Side-chain swaps in a nanobody directed at a DUF86 domain-containing protein

The target is a DUF86 domain-containing protein from Methanoregulaceae: MSEKRAYALFLYDMACAVDKILEYTKSLSRQNLLENELVKDAILRNIQVLGDAAKKVPPEFIASHQEIDWKGIAGLRDIITHQYFRVDWNILWTTIQEDLPPLSSTLHSLLERSLADDNGRSV

The starting binder is a nanobody, numbered sequentially and not by an antibody scheme: QLQLVESGGGLVQAGGSMRLSCAASGSIDSDIMGWHRQAPGKQRELVAGIVLKVTLYDDSVKGRFTISRDNTKNTVYLQMNSLKVEDTAVYYCARSEVDDEEWGYWGQGTQVTVSS

The predicted pose of the binder on its target:
């Protein structure tokens, strides 16, 4: 498998994780989320998937696509793994509402370009 | 090598407020940054952390302390309100190591003393 296909797999995992978080929260208020431990656990799981996939993206792709904060996303995964009980869910709610939709759009755009390039267009 | 320098500590009365600053010698935009404290005879403990916009707090300071970051100044802040005598400690700014998931870079600390 070429490294371009490896990029696409990791981008797909990232996009899926972000989209799941957005889907799980799209009909909730902040208060609904704060009171829903099941949805909180699902969000944390998908942040782990997101960060794990981000860590696997090759450095040359990262260098050419700095519109995504790859290191910050990986760091979020690392701190949540050890400190989930200290997470400020009020600010995480705001991050989900304000920062995940543009991230989803960017990931889908990059994924579409990756698939088009794999189908015979030069990169 | 990244250097971290804390400032803003001192003496304050219980119920008062204080803001600590941590100036970094380089970019911290994507880093896990944290404030830890060590009271006399106690182990160092994480007080607050920040990565991207996401913050976290120890239960003992939740609602009273706020961590923030100004990436244009490479500076992390800790706003401490409603201070208690038990908040008396040396406060350290730290950065987590990417691959170790441990705090590998430390400032020298700033003393905070809360008087009754």
């Amino acid at each position: 498998m070429s490294e371009k296909r490896a990029y696409a797999l990791f981008l797909y995992d990232m996009a899926c994780a972000v989209d799941k978080i957005l889907e799980y929260t799209k009909s909730l208020s902040r208060q609904n989320l704060l009171e829903n431990e099941l949805v909180k656990d699902a969000i944390l799981r998908n942040i782990q998937v997101l960060g794990d996939a981000a860590k696997k993206v090759p450095p040359e792709f990262i260098a050419s696509h700095q519109e995504i904060d790859w290191k910050g996303i990986a760091g979020l995964r690392d701190i949540i793994t050890h400190q989930y009980f200290r997470v400020d869910w009020n600010i995480l709610w705001t991050t989900i509402q304000e920062d995940l939709p543009p991230l989803s759009s960017t990931l889908h755009s990059l994924l579409e370009r990756s698939l088009a390039d794999d189908n015979g267009r030069s990169v | 090598q990244l250097q971290l320098v804390e400032s803003g500590g001192g003496l304050v009365q219980a119920g008062g407020s204080m803001r600590l600053s941590c100036a970094a010698s380089g970019s911290i935009d994507s880093d896990i940054m944290g404030w830890h404290r060590q009271a006399p005879g106690k182990q160092r403990e994480l007080v607050a952390g920040i990565v991207l916009k996401v913050t976290l707090y120890d239960d003992s300071v939740k609602g009273r302390f706020t961590i923030s970051r100004d990436n244009t100044k490479n500076t992390v802040y800790l706003q401490m309100n409603s201070l208690k005598v038990e908040d008396t400690a040396v406060y350290y700014c730290a950065r987590s190591e990417v691959d170790d998931e441990e705090w590998g870079y430390w400032g020298q600390g700033t003393q905070v003393t809360v008087s009754s």

All structures and effects described here are computed predictions, and none has been confirmed by experiment.

The first trial puts lysine in place of Leu52, in the binder's CDR2 loop, and predicted binding is far worse than for the starting design, which serves as the reference until a variant improves on it. Leu52 rests against the target's Asp69, Gly72, Ile73 and Leu76, whereas the lysine variant has no reliable bound arrangement. A charged side chain probably suits this largely nonpolar patch poorly.

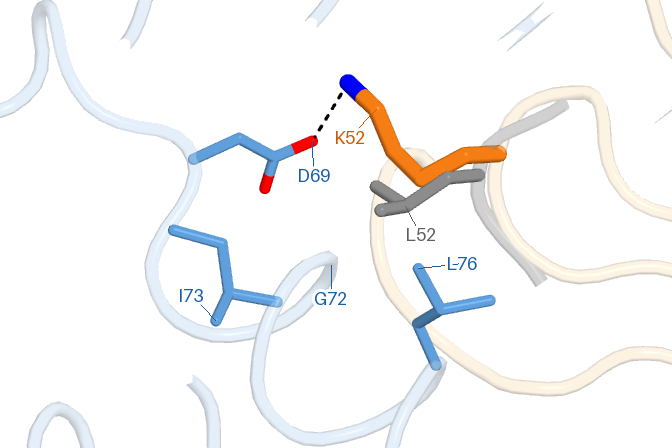
Lysine in place of Leu52, with the old side chain in gray, the new one in orange and target residues Asp69, Gly72, Ile73 and Leu76 in blue. These views use one predicted model apiece and draw its polar contacts as dashes; some don't hold up in repeat predictions, and the text doesn't count them.

Isoleucine in place of Leu56, also in CDR2, is a predicted gain for binding. Leucine touches the target's Ile79 and Arg86; isoleucine keeps both and adds Gln83 and Val87, while the binder's Val51 now reaches Ile79 too. As the two side chains are isomers, the benefit presumably comes from shape, with isoleucine branching closer to the backbone. This variant becomes the reference.

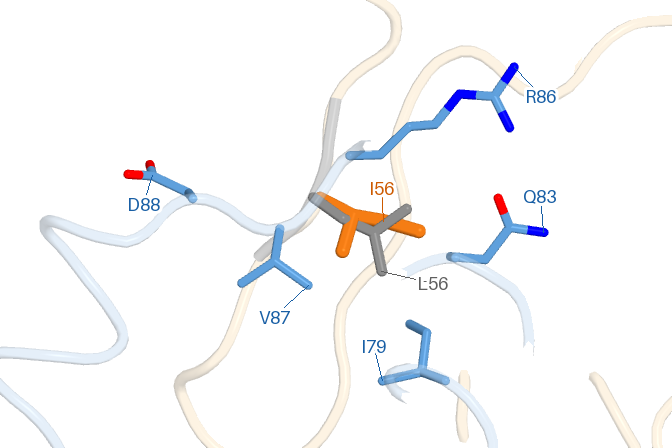
Isoleucine in place of Leu56, beside target residues Ile79, Gln83, Arg86, Val87 and Asp88.

The computed effect of valine in place of Ser30, in CDR1, is strongly negative. Serine forms a hydrogen bond to the target's Asp69 and lies against Lys71. The variant cannot be placed on the target with confidence, perhaps because valine has no hydroxyl to offer the aspartate.

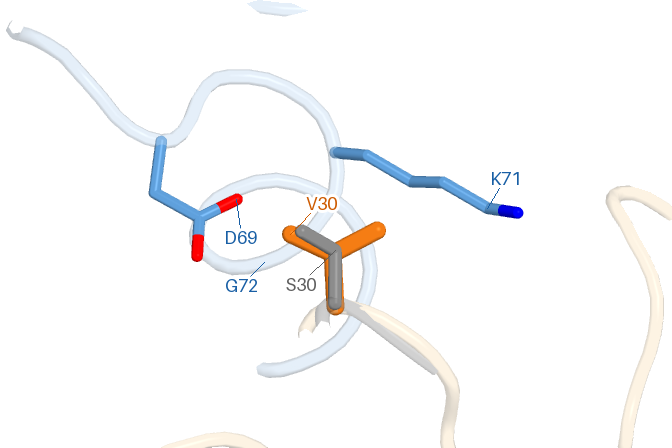
Valine in place of Ser30, overlaid on the earlier design's pose, with target residues Asp69, Lys71 and Gly72.

Carrying glutamate in place of Asp31, in CDR1, the binder is essentially unchanged in predicted binding. Either acid forms a salt bridge with the target's Lys71, so the extra length seems tolerable. Elsewhere, the binder's Val51 loses contact with target Gly72, and its Arg95 no longer sits near the like charge of Lys71. The reference keeps aspartate.

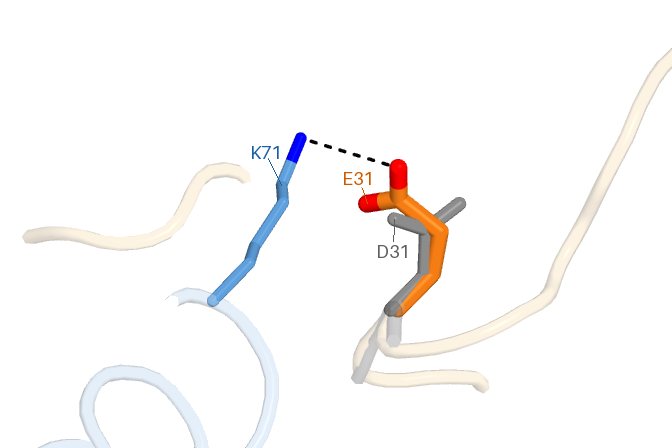
Glutamate in place of Asp31, beside the target's Lys71.

After tyrosines are put in place of both Asp29 and Ser30 in CDR1, the binder is expected to hold the target far more loosely. Asp29 only grazes the target's Asp69, to which Ser30 is hydrogen bonded, and the double variant yields no dependable complex. Loss of that bond or the bulk of two rings could be responsible, but the trial does not separate the swaps.

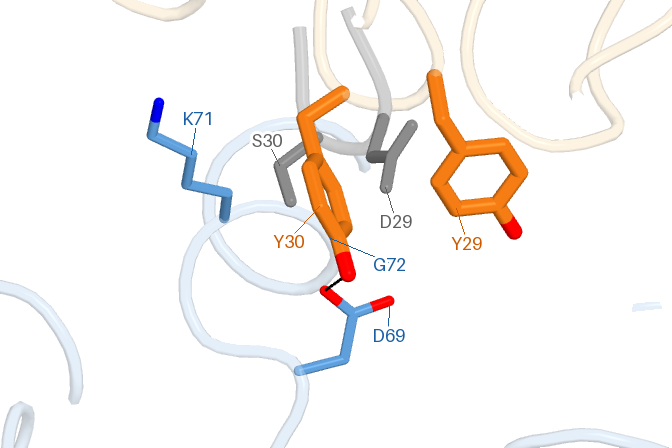
Tyrosines in place of Asp29 and Ser30, near target residues Asp69, Lys71 and Gly72.

With serine in place of Asp29 and glycine in place of Ser30, the binder is predicted to grip the target less firmly. Ser29 merely brushes the target's Asp69 and Lys71. Gly30 gives up the hydrogen bond and close packing of serine, leaving faint contact with those two residues and Gly72. This loss is a plausible cause, although the trial alone cannot assign it to one position.

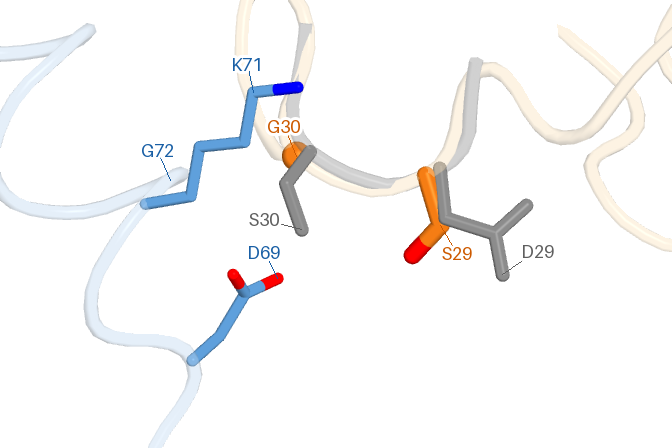
Serine in place of Asp29 and glycine in place of Ser30, near target residues Asp69, Lys71 and Gly72.

Set against the reference, leucine in place of Lys53, in CDR2, is far worse in modelled binding. Lysine lies along the target's Asp99 and forms a salt bridge with it, while the leucine variant finds no convincing position. The inference is that this acidic site needs a positive partner, which a hydrocarbon side chain cannot supply.

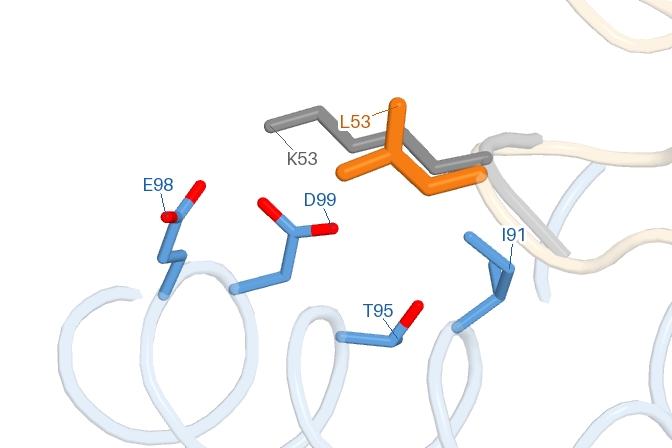
Leucine in place of Lys53, with target residues Ile91, Thr95, Glu98 and Asp99.

Histidine in place of Glu101, in CDR3, is about neutral for predicted binding. Both residues touch the target's His82 and hydrogen bond to it. Histidine forfeits a salt bridge to target Arg77 but also removes a negative charge from beside Asp78, and the two changes may cancel. The binder's Val51 also slips away from target Gly72. The swap is not carried forward.

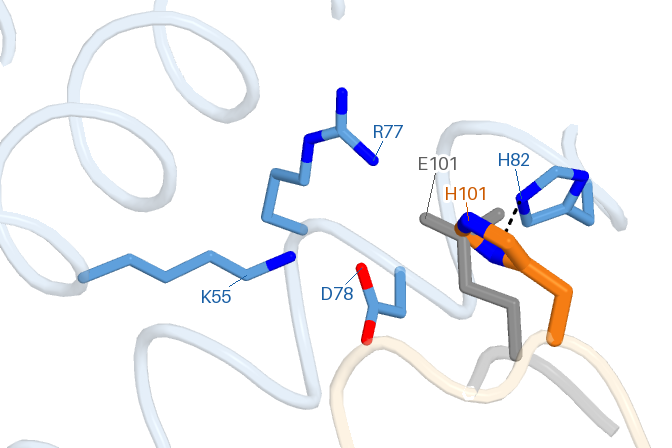
Histidine in place of Glu101, with target residues Lys55, Arg77, Asp78 and His82.

The effect of serine in place of Asp29, now on its own, is positive for computed binding, and the variant becomes the reference. Old and new residues alike only skim the target's Asp69, so the contacts do not explain the gain, though removing one acid from the vicinity of another may help. The result points to Gly30 as the harmful member of the earlier pair.

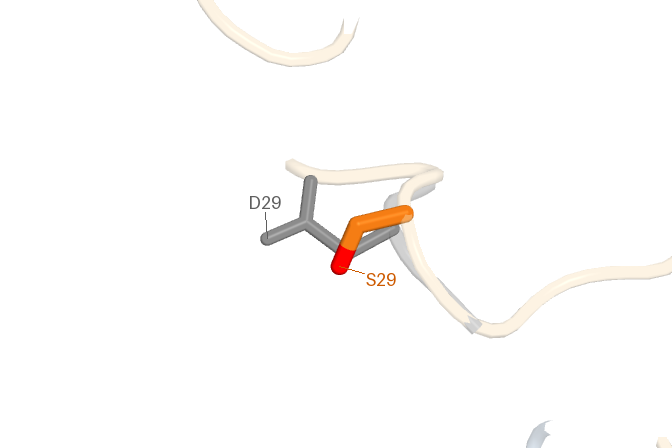
Serine in place of Asp29, with no target residue near enough to be drawn.

Carrying arginine in place of Thr55 and methionine in place of Asp58, both in CDR2, the binder is greatly impaired in predicted binding. Arg55 preserves the backbone hydrogen bond to the target's Asp88 but lacks threonine's additional bond to that residue. Met58 hardly meets target Arg86, with which aspartate forms a salt bridge. Each swap removes a polar interaction, and either or both may account for the decline.

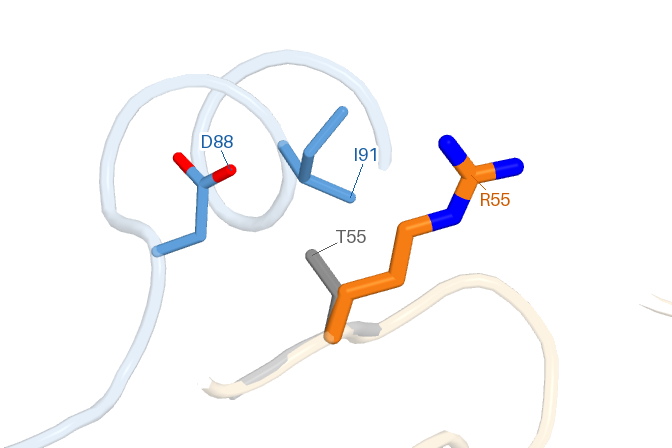
Arginine in place of Thr55, beside target residues Asp88 and Ile91.

After arginine is put in place of Lys53 in CDR2 and lysine in place of Ser96 in CDR3, the binder is expected to hold the target more tightly than the reference does. Arg53 keeps the salt bridge to the target's Asp99, adds one to Glu98, and lies against Ile91, Thr94 and Thr95; its broad guanidinium group is well suited to spanning neighbouring acids. Ser96 has no lasting target contact, whereas Lys96 pairs with target Asp78, which the binder's Ile32 now also touches. Both swaps look useful, but their shares are unknown, and they enter the reference together.

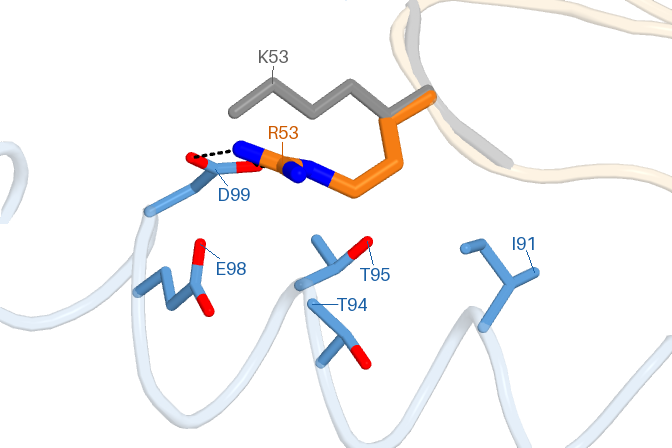
Arginine in place of Lys53, with target residues Ile91, Thr94, Thr95, Glu98 and Asp99.

With serine in place of Leu52, the binder's modelled hold on the target is much weaker. In the current reference this CDR2 leucine covers the target's Asp69, Gly72 and Leu76, and with serine no trustworthy complex emerges. A small polar side chain probably cannot cover the helix surface that Gly72, having no side chain, leaves open.

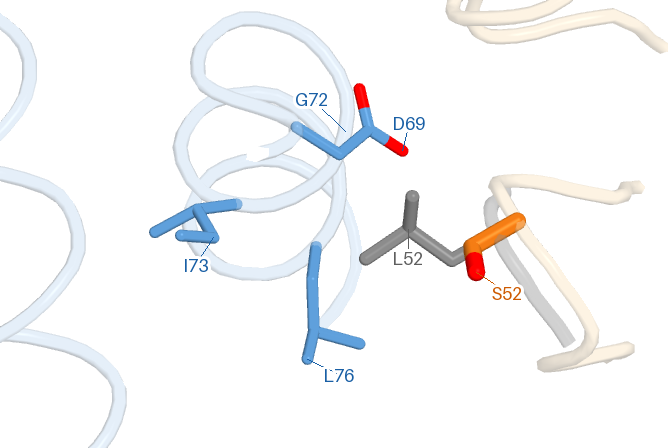
Serine in place of Leu52, with target residues Asp69, Gly72, Ile73 and Leu76.

Compared with the same reference, valine in place of Leu52 is far worse in predicted binding. Valine retains contact with target Gly72 but falls short of Asp69 and Leu76. The binder's Ile32 and Val51 also lose contact with target Ile79 and Gly72, respectively, although the binder's Asp99 settles against target Lys55. Together with lysine and serine, this suggests that position 52 needs both nonpolar character and the reach of leucine.

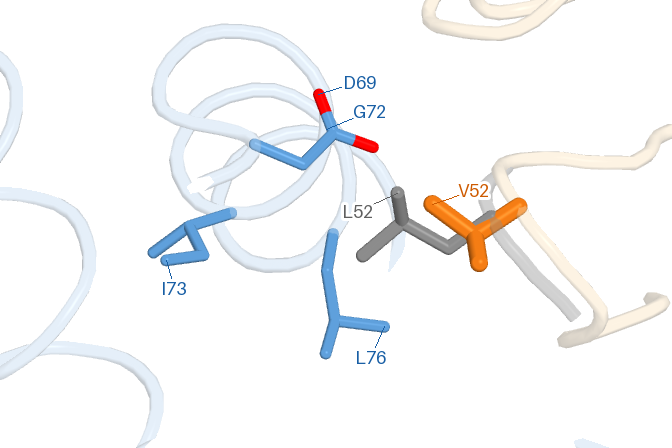
Valine in place of Leu52, with target residues Asp69, Gly72, Ile73 and Leu76.

Leucine in place of Ser30, in CDR1, is a large loss for computed binding. Serine's hydrogen bond to target Asp69 and its contact with Lys71 give way to an uncertain placement of the whole binder. Bulk alone is an unlikely explanation, since the glycine variant also fares poorly. What no replacement offers is a hydroxyl close to the backbone, which may be what this site requires.

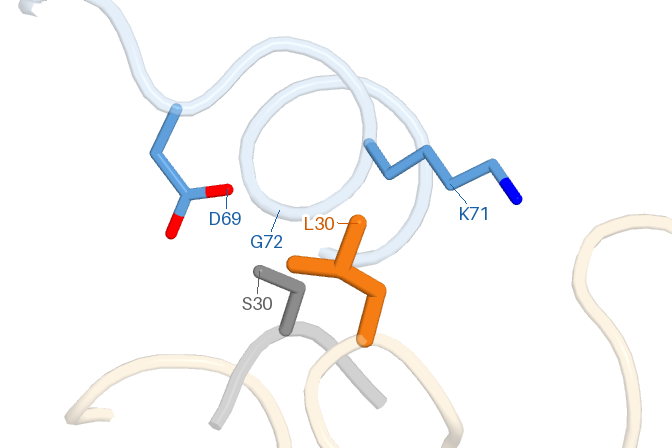
Leucine in place of Ser30, with target residues Asp69, Lys71 and Gly72.

The joint effect of methionine in place of Asp58, in CDR2, and glutamate in place of the binder's Asp99, in CDR3, is predicted to be strongly negative. Met58 again loses the salt bridge to target Arg86. The binder's Asp99 pairs with target Lys55 while lying near the like charge of Asp78; glutamate keeps the pairing, rests against Lys55 and gains a backbone hydrogen bond to Asp78. Elsewhere, the binder's Ile32, Leu46 and Arg53 part from target Asp78, Gln83 and Thr95, respectively. Suspicion falls on Met58 because it is common to two poor variants, but it is not tested alone.

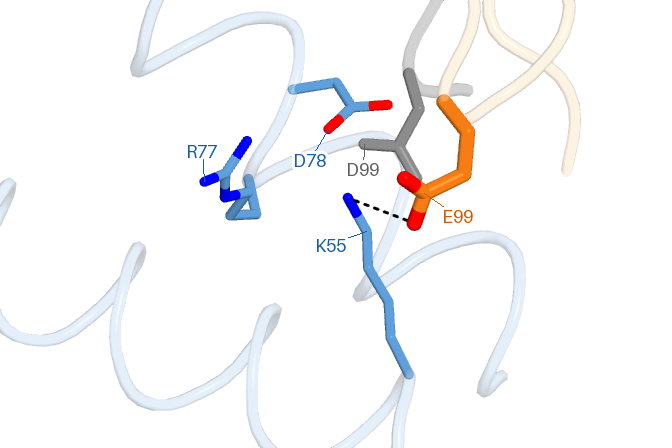
Glutamate in place of the binder's Asp99, with target residues Lys55, Arg77 and Asp78.

Carrying leucine in place of Val51 in CDR2 and tryptophan in place of its own Asp99 in CDR3, the binder is severely impaired in modelled binding. Val51 fits against the target's Gly72, Gly75, Leu76 and Ile79, and the aspartate forms a salt bridge with target Lys55. The variant has no well-defined binding mode. Leucine may be too long for so close an approach to the helix, and tryptophan cannot keep the charge pair, but the two effects cannot be told apart.

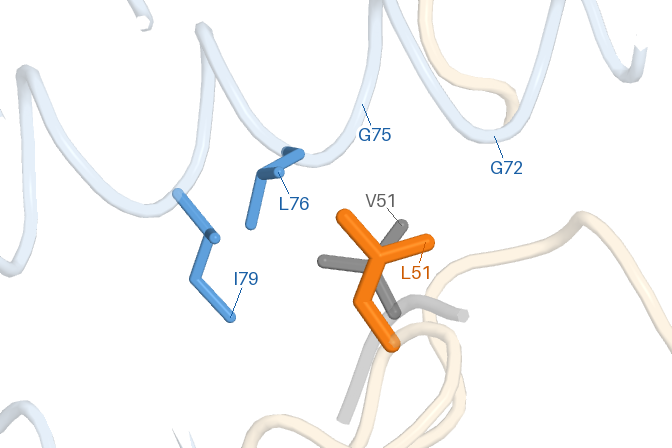
Leucine in place of Val51, with target residues Gly72, Gly75, Leu76 and Ile79.

After serine is put in place of Val54, in CDR2, the binder is expected to hold on far more loosely than the reference. Valine sits against the target's Leu76 and Thr95, whereas the serine variant cannot be positioned reliably. A smaller, polar side chain presumably leaves this nonpolar contact unfilled.

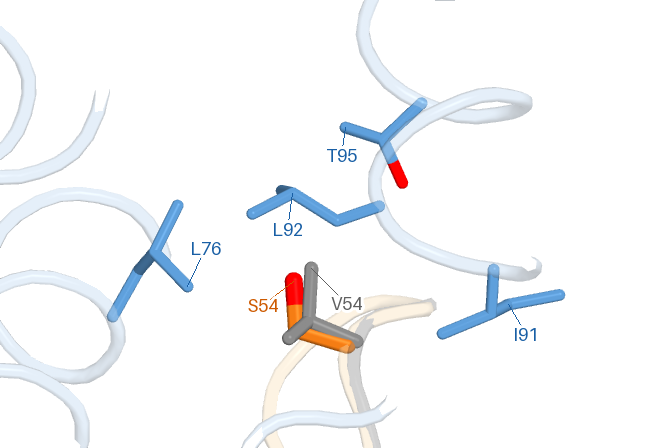
Serine in place of Val54, overlaid on the earlier design's pose, with target residues Leu76, Ile91, Leu92 and Thr95.

The best design of the series carries serine in place of Asp29, arginine in place of Lys53, isoleucine in place of Leu56 and lysine in place of Ser96. Its predicted binding is far better than that of the starting design, and its interface is modelled with moderate confidence.

Its sequence is: QLQLVESGGGLVQAGGSMRLSCAASGSISSDIMGWHRQAPGKQRELVAGIVLRVTIYDDSVKGRFTISRDNTKNTVYLQMNSLKVEDTAVYYCARKEVDDEEWGYWGQGTQVTVSS

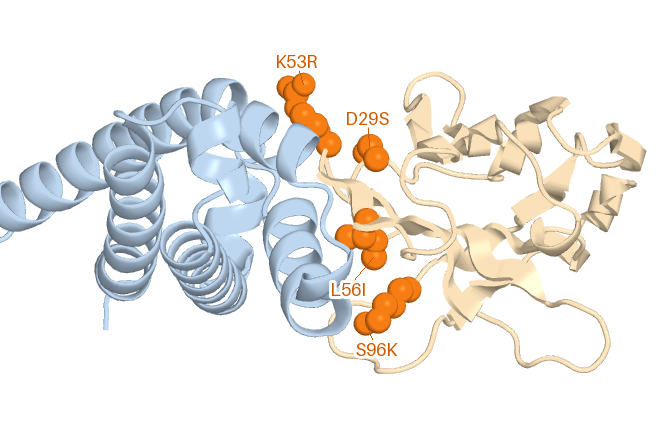
The whole final complex, with the target in pale blue, the binder in pale orange and the side chains that differ from the start as orange spheres.

The predictions favor a binder whose CDR2 lays closely fitted nonpolar side chains on the target helix bearing Gly72, Gly75, Leu76 and Ile79. Valine at 51, leucine at 52, valine at 54 and isoleucine at 56 form this core, and the comparisons at 52 and 56 indicate that shape matters alongside hydrophobicity. Next to it, the backbones of the binder's Thr55 and Tyr57 hydrogen bond to those of target Asp88 and Arg86.

Around the core, the predictions favor matched polar partners. These are serine at 30 for target Asp69, a positive side chain at 53 for target Glu98 and Asp99, best seen as arginine accompanied by lysine at 96 for target Asp78, and acids at 31, 58 and 99 for target Lys71, Arg86 and Lys55. The support for 55, 58, 96 and 99, as for 51, comes only from paired swaps. Serine is preferred to aspartate at 29, while glutamate at 31 and histidine at 101 make little difference. The changes to avoid are a charged or shorter residue at 52, a small polar one at 54, replacement of Ser30, loss of the positive charge at 53 and, probably, loss of the acid at 58.